# Nanobody variants against AP-4 complex subunit sigma-1

The target is the AP-4 complex subunit sigma-1/sw-like protein from Daphnia.

Target sequence: MFRFCAISNLNGEVKFSHYFESVLCAVTNLEREVVQECLNTGDKQGVIKRSDCLAVFKREGILCVVIGAVPSANVNIASDLLHCFAFILTNHLKNKTEMQTVHNKEVIHNILTQMVRGSVLETRISHIPALHDFQMQGGSEY

Starting nanobody, numbered sequentially along the chain: QVQLVESGGGLVQAGGSLRLSCAASGSIAGALLLGWYRQAPGKQRELVAAIMRPGTIIYADSVKGRFTLSRDNAKNTVYLQMNSLKPEDTAVYYCNVYTGTAYWGQGTQVTVSS

Computed backbone of the complex, before any changes:
């Protein structure tokens, strides 16, 4: 189960947030902490495993793109989402700067909503009882 | 290495339909993203529609409800059914396959006259 998408600059300042679930108050500090951990690795892409979150990230020039999911999420599904989103962001939207990210926020929200609107889940904010209750059994093969 | 060949473009009157095909030289079953982009004269290339693994399809707002993206893995082919065509749909349409590496076709012209 996916929880958020964040786009930050390389100083860790989040410029865009999209929430796939309604537990908004549970993710604000989490996304800031996760973005900082992603940047602290110094890597262009990677996986951050925490007790409260599984995150995948990719740097796109001066931006860092982060997808956060429940700790039990399938890392391959999360990585697929990240790479697809990053490709669309850079190749379709030509989104390379903080200003472009702010300018494009409605289009980016629409794209993320469509990408995660799978067969059973709403992508708008909704209340979720606990962050650790979900086990993601994703990764249907093609 | 994947090579892509688009077909099905042409001239059509407003309100008409076209079906674009993109034949791939190799398997597309494992692709992360498959889709169509278009570029009108003097404009930037834009996303039209894409299928992402595991099967979710995304559409640009301007084509939603009019265009339908599909795939046939046995034929290694991606299709774009374009209905209710408008003059503003006039563009060169490019097929794209993304596997971690992006592959692009040479494009097929679609021209919609009033």
């Amino acid at each position: 189960m996916f929880r958020f998408c964040a786009i930050s600059n390389l100083n860790g300042e989040v410029k865009f947030s999209h929430y796939f679930e309604s537990v908004l108050c549970a993710v604000t500090n989490l996304e800031r902490e996760v973005v900082q951990e992603c940047l602290n690795t110094g890597d262009k892409q990677g996986v951050i495993k925490r007790s409260d979150c599984l995150a995948v990230f990719k740097r796109e020039g001066i931006l860092c793109v982060v997808i956060g999911a429940v700790p039990s999420a399938n890392v391959n599904i999360a990585s697929d989402l990240l790479h697809c989103f990053a490709f669309i962001l850079t190749n379709h939207l030509k989104n390379k700067t903080e200003m472009q990210t702010v300018h494009n926020k409605e289009v980016i929200h629409n794209i993320l909503t469509q990408m995660v609107r799978g067969s059973v889940l709403e992508t708008r904010i909704s209340h979720i009882p606990a962050l650790h209750d979900f086990q993601m059994q994703g990764g249907s093969e093609y | 290495q994947v090579q892509l060949v688009e077909s099905g473009g042409g001239l059509v009157q407003a309100g008409g339909s076209l079906r674009l095909s993109c034949a791939a030289s190799g398997s597309i079953a494992g692709a992360l993203l498959l889709g169509w982009y278009r570029q009108a004269p003097g404009k930037q290339r834009e996303l039209v529609a894409a299928i992402m693994r595991p099967g979710t399809i995304i559409y640009a707002d301007s084509v939603k409800g009019r265009f339908t993206l599909s795939r046939d893995n046995a034929k290694n082919t991606v299709y774009l059914q374009m209905n209710s065509l408008k003059p503003e749909d006039t563009a060169v349409y490019y097929c794209n396959v993304y596997t971690g590496t992006a592959y692009w076709g040479q494009g097929t012209q679609v021209t919609v006259s009033s």

All structures and outcomes here come from computed predictions, and no affinity has been measured.

## L33P/I57T/Y98T

What follows from one mutation in each of the binder's three CDR loops?

Result: Predicted binding is far weaker, and the starting design remains the current lead. There, Leu33 packs against target Cys84 and Ile88, Tyr98 covers target His83 and Phe87, and Ile57 only grazes target Gln114. The variant has no reliable pose. Smaller side chains at 33 and 98 may leave this helical face poorly covered, but no single mutation can be blamed.

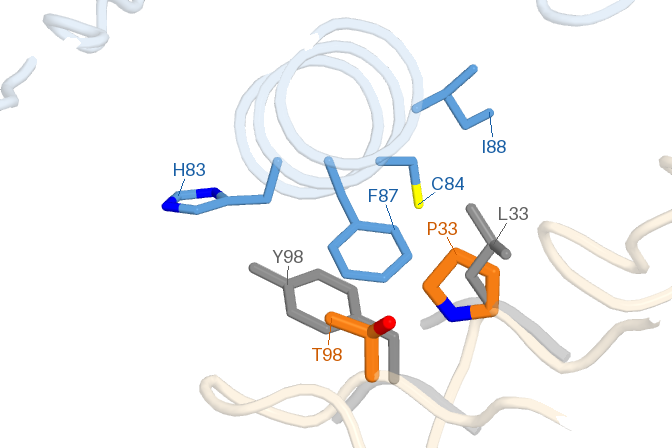
L33P and Y98T overlaid on the earlier pose near target His83, Cys84, Phe87 and Ile88, with old side chains gray, new ones orange and target residues blue. Throughout, dashed lines are the polar contacts of just the one model drawn; only those that persist from model to model count as bonds in the text.

## L33F

How does an aromatic ring fare at CDR1 position 33?

Result: The mutation is computed to be unfavorable and is dropped. Leu33 fits against target Cys84 and Ile88, whereas the Phe33 variant cannot be placed with confidence. Both side chains are hydrophobic, so the ring's size or rigidity is the likelier problem.

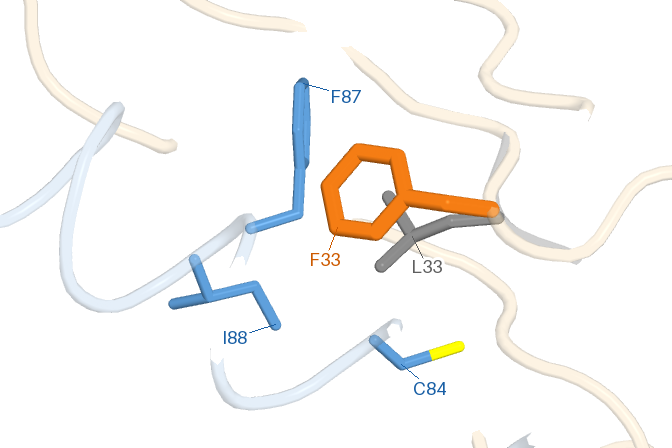
L33F overlaid on the earlier pose beside target Cys84, Phe87 and Ile88.

## L32M

What does methionine do at the neighboring CDR1 position?

Result: Predicted binding is essentially unchanged, so Leu32 stays. Leucine rests against target Asp80, and the longer methionine keeps that contact while also reaching target His83. The extra reach brings no evident benefit.

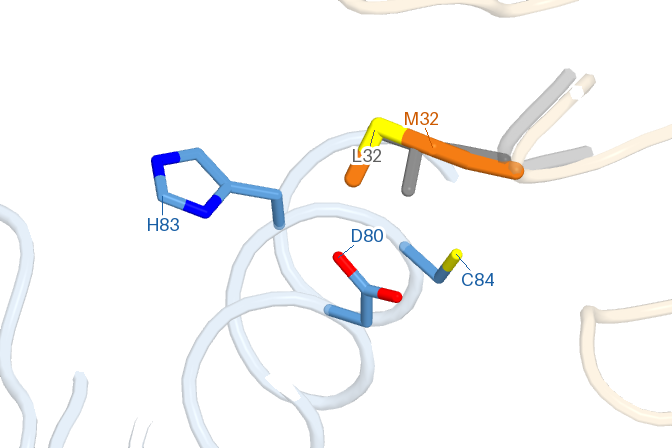
L32M beside target Asp80, His83 and Cys84.

## L32I/T56S/G100R

What happens when conservative changes in CDR1 and CDR2 accompany an arginine in CDR3?

Result: Predicted binding is stronger, and this variant becomes the current lead. Ile32 keeps the contact with target Asp80 and adds Cys84. Ser56 packs on target Met115, as threonine does, and also hydrogen bonds to its backbone.

Where Gly100 has no lasting contact, Arg100 forms a salt bridge with target Asp80, hydrogen bonds to Ser79 and lies against His83. Its long, positively charged side chain suits this acidic, polar stretch of helix. The pose shifts, bringing binder Tyr37 against target Asn91. This variant alone cannot divide the credit among its mutations.

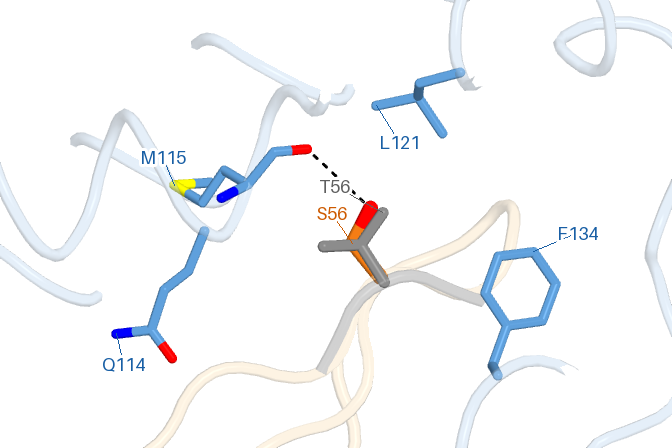
T56S near target Gln114, Met115, Leu121 and Phe134, with the old binder overlaid on the new pose.

## R100G

What if position 100 returns to glycine while Ile32 and Ser56 stay?

Result: The reversal is a predicted loss, so Arg100 is kept. Glycine gives up the interactions with target Ser79, Asp80 and His83, and as the pose shifts, binder Tyr37 leaves target Asn91. This isolates the arginine as a real contributor to the prediction, while leaving the value of Ile32 and Ser56 open.

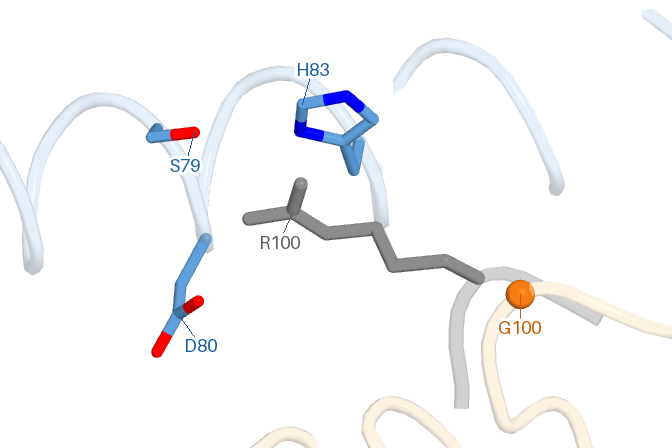
R100G beside target Ser79, Asp80 and His83.

## M52F/P54S/Y98F

How do two CDR2 mutations combine with removal of a CDR3 hydroxyl?

Result: The variant is far inferior by the score and is set aside. In the current lead, Met52 nestles among target Leu81, Cys84 and Met115, Pro54 brushes target Phe134, and Tyr98 packs on target His83 and Phe87. No dependable pose emerges for the variant. A rigid ring may fit poorly where flexible Met52 sits, though the other mutations could also matter.

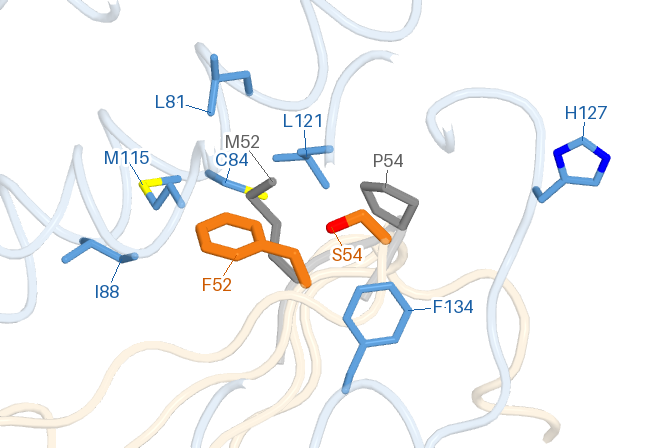
M52F and P54S overlaid on the earlier pose near target Leu81, Cys84, Ile88, Met115 and Phe134.

## Y59H/N96E

What do a histidine in CDR2 and a glutamate in CDR3 bring?

Result: The pair is predicted to destabilize the complex greatly, and neither is kept. In the current lead, Tyr59 hydrogen bonds through its backbone to target Gln114, and Asn96 lies against target Phe87. The variant's placement is uncertain. Burying a negative charge against a phenyl ring could be costly, but Glu96 is not tested alone.

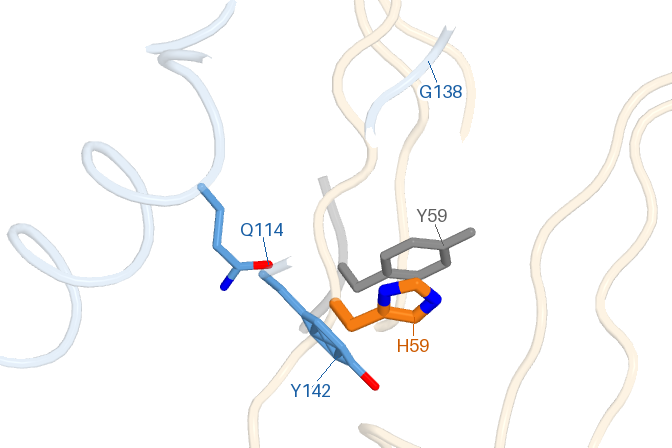
Y59H near target Gln114, Gly138 and Tyr142.

## L33Y/Y59L/N96I

What is the effect of a tyrosine at 33 with aliphatic residues at 59 and 96?

Result: This is a large predicted loss, leaving the current lead in place. Leu33 now packs on target Cys84, Phe87 and Ile88, Asn96 adjoins Phe87, and the Tyr59 backbone bonds to target Gln114. Without a trustworthy pose, the replacements' contacts are unknown. Tyr33 may share the difficulty of Phe33, although the other changes cloud the comparison.

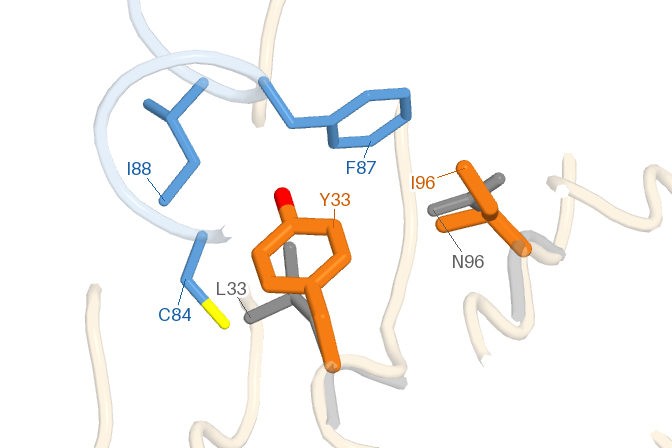
L33Y and N96I overlaid on the earlier pose beside target Cys84, Phe87 and Ile88.

## L33F/I51V/S56Y

How do rings at 33 and 56 fare alongside a valine at CDR2 position 51?

Result: Predicted binding is much weaker, and the mutations are discarded. The variant finds no convincing pose. It replaces Leu33, which sits on target Cys84, Phe87 and Ile88, and Ser56, which bonds to the backbone of target Met115. Ile51 has no steady contact to lose. Crowding by either ring is plausible, since tyrosine in particular could not tuck in as serine does.

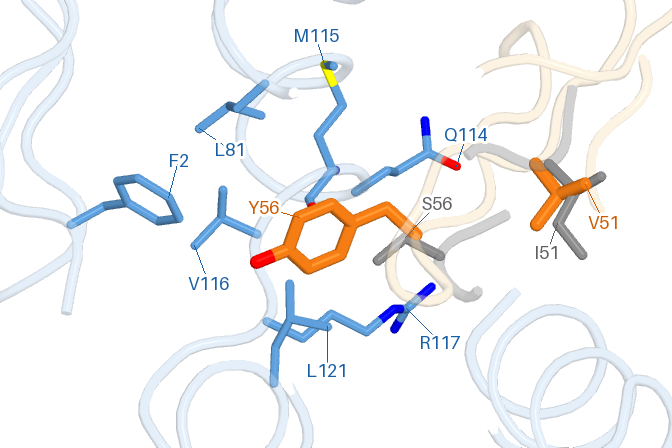
S56Y and I51V overlaid on the earlier pose near target Leu81, Gln114, Met115, Val116 and Arg117.

## I32Y

What does tyrosine do at CDR1 position 32?

Result: The change is computed to be unfavorable, so Ile32 stays. Isoleucine touches target Asp80 and Cys84, while tyrosine retains only Cys84. In the shifted pose, binder Met52 leaves target Leu81, and binder Arg100 loses both its hydrogen bond to target Ser79 and its salt bridge to Asp80. The bulky ring seems to disturb its neighbors in a position that accepts leucine, methionine and isoleucine.

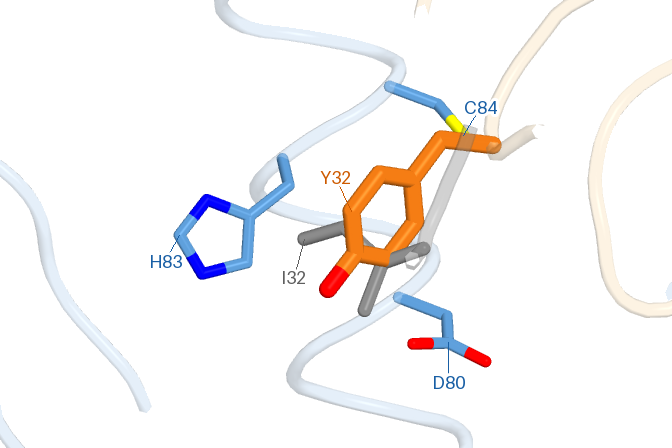
I32Y beside target Asp80, His83 and Cys84.

## S56R/I58T/Y98W

What comes of arginine and threonine in CDR2 with tryptophan in CDR3?

Result: The combination is predicted to destabilize the complex severely and is not adopted. In the current lead, Ser56 and Ile58 both meet target Met115, Ile58 also touches Gln114, and Tyr98 covers target His83 and Phe87. The variant's pose is unresolved. Arg56 or Trp98 might be too large, and Thr58 offers less nonpolar surface, but these possibilities cannot be separated.

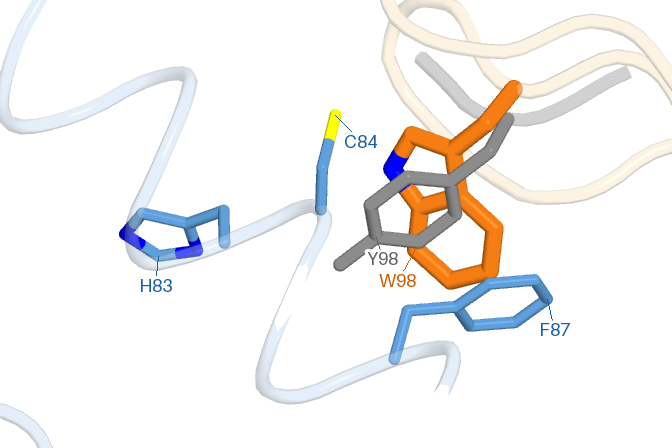
Y98W overlaid on the earlier pose beside target His83, Cys84 and Phe87.

## P54M/Y59R/Y98I

How does the binder respond to two long CDR2 side chains and an aliphatic residue at 98?

Result: The variant is inferior by the score, and the current lead stands. The binder adopts a different pose. Unlike Pro54, which skims target Phe134, Met54 packs on target Asn76 and Asp80 and bonds to Asp80 through its backbone. Arg59 loses the backbone bond to target Gln114 and only grazes Thr123. Ile98 keeps target Phe87 but trades His83 for Gln135. The new contacts apparently do not make up for the arrangement they replace.

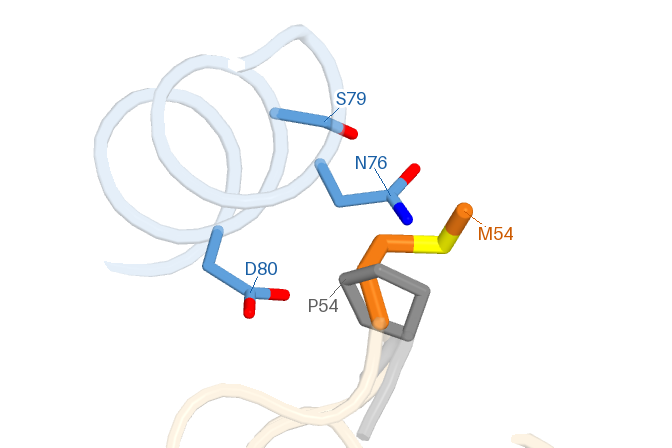
P54M near target Asn76, Ser79 and Asp80, with the old binder overlaid on the new pose.

## L33F/Y59I

What happens when phenylalanine at 33 is paired with isoleucine at 59?

Result: Predicted binding is weaker, and neither mutation is carried forward. Phe33 keeps target Phe87 and Ile88 but loses Cys84. Ile59 preserves the bond to target Gln114, which is possible because it comes from the binder's backbone.

As the pose shifts, framework Trp104 gains target Asn91, but framework Tyr37 and Leu47 both leave target His92, breaking Leu47's backbone hydrogen bond. The ring may be pushing the binder out of position, consistent with the predicted loss for L33F alone.

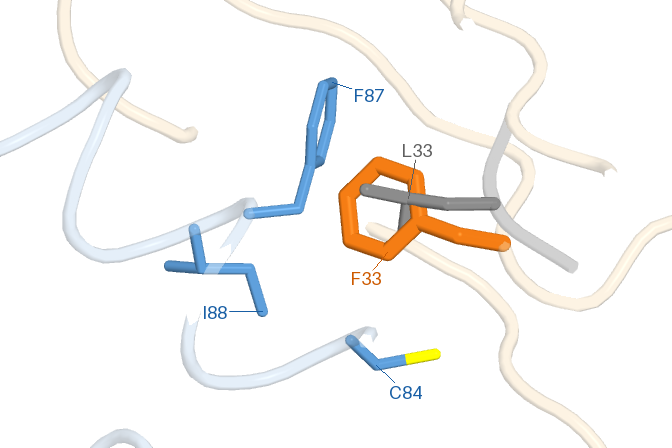
L33F beside target Cys84, Phe87 and Ile88.

## R100F

What does an aromatic side chain do at CDR3 position 100?

Result: The mutation is a predicted loss, and Arg100 remains. Phenylalanine still packs on target His83 but cannot form arginine's bonds to Ser79 and Asp80. The pose shifts, and binder Ile58 gains target Ile111, while binder Ile32, Tyr37 and Tyr98 lose target Asp80, Asn91 and His83, respectively. Taken with R100G, this suggests that the position needs charge and hydrogen bonding as well as bulk.

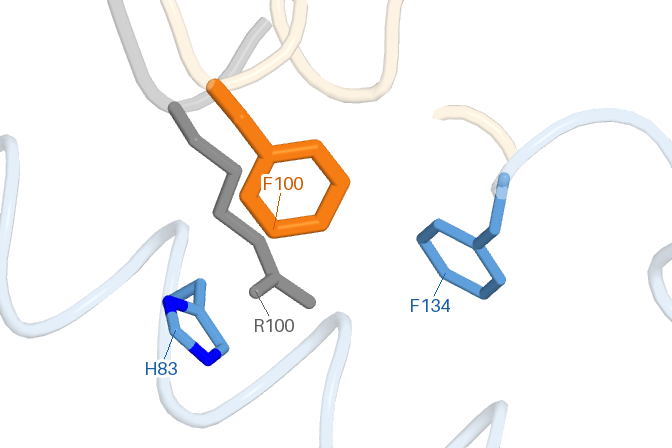
R100F near target His83 and Phe134, with the old binder overlaid on the new pose.

## G30S/L33M

How do serine and methionine fare together in CDR1?

Result: Predicted binding is far stronger, making this variant the current lead. Neither glycine nor serine at 30 holds a steady target contact. Met33 meets the same target residues as leucine (Cys84, Phe87 and Ile88), and a shift in pose adds Cys84 to the partners of binder Tyr98.

So modest a change in contacts does not explain the size of the gain. Unbranched methionine may mold to the helix better, or Ser30 may influence the loop's shape, but no variant separates the two.

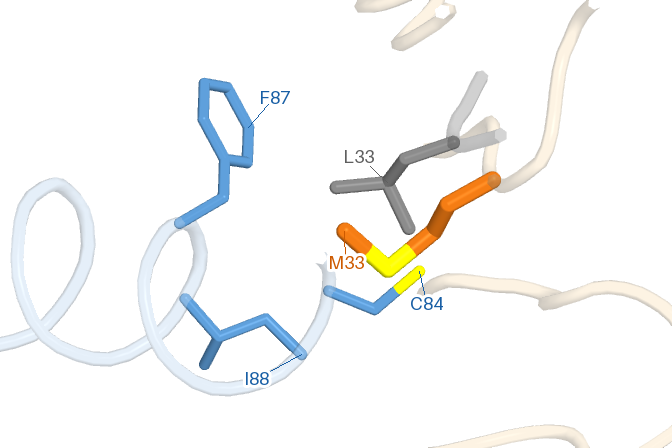
L33M beside target Cys84, Phe87 and Ile88.

## P54T

What follows from replacing the CDR2 proline with threonine?

Result: The mutation is computed to be favorable and is kept. The pose shifts, yet neither residue at 54 touches the target consistently, so direct contacts offer no explanation. Removing proline's backbone constraint may let the loop settle differently.

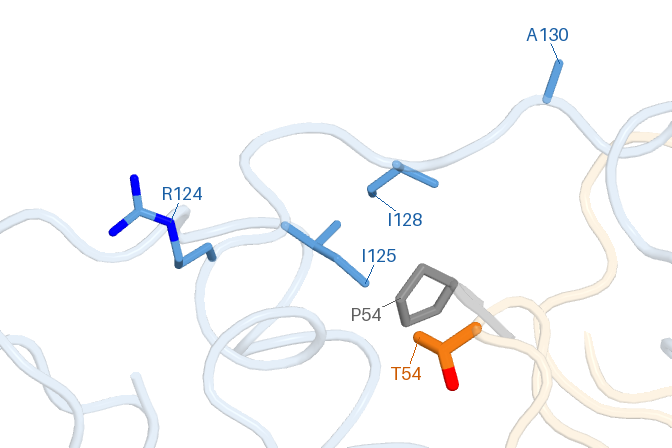
P54T with target Arg124, Ile125, Ile128 and Ala130.

## The final design

The best design overall carries G30S/L32I/L33M/P54T/T56S/G100R. It is far superior to the start by the score, and its interface is predicted with confidence.

Final sequence: QVQLVESGGGLVQAGGSLRLSCAASGSIASAIMLGWYRQAPGKQRELVAAIMRTGSIIYADSVKGRFTLSRDNAKNTVYLQMNSLKPEDTAVYYCNVYTRTAYWGQGTQVTVSS

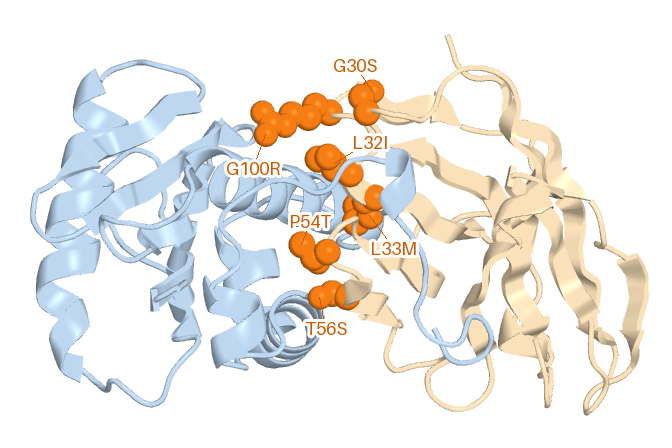
The whole final complex, with the target pale blue, the binder pale orange and side chains that differ from the start as orange spheres.

## What this target wants from a binder

The predictions favor nonpolar, nonaromatic side chains against the helical patch of target Leu81, Cys84, Phe87, Ile88 and Met115. Binder Ile32, Met33 and Met52 cover it, and Ile58 extends the packing to target Ile111 and Gln114. Binder Asn96, Tyr98, Ala102, Tyr37 and Trp104 surround target Phe87.

At the polar edges, the clearest preference is for Arg100, which pairs with target Asp80 and hydrogen bonds to Ser79. The small binder Ser56 bonds to the backbone of target Met115. The backbones of binder Tyr59 and Leu47 bond to target Gln114 and His92, while framework Asp61 and Gln44 reach target Asn110 and Lys94. Away from direct contact, Thr54 is preferred to proline, and Ser30 is favored only as tested with Met33.

The predictions argue against aromatic rings at 32 and 33 and against giving up the arginine at 100. Every variant that alters Met52, Ile58, Tyr59, Asn96 or Tyr98, or enlarges Ser56, is also a predicted loss. Those changes always come with others, so keeping these residues is a cautious choice rather than a demonstrated requirement.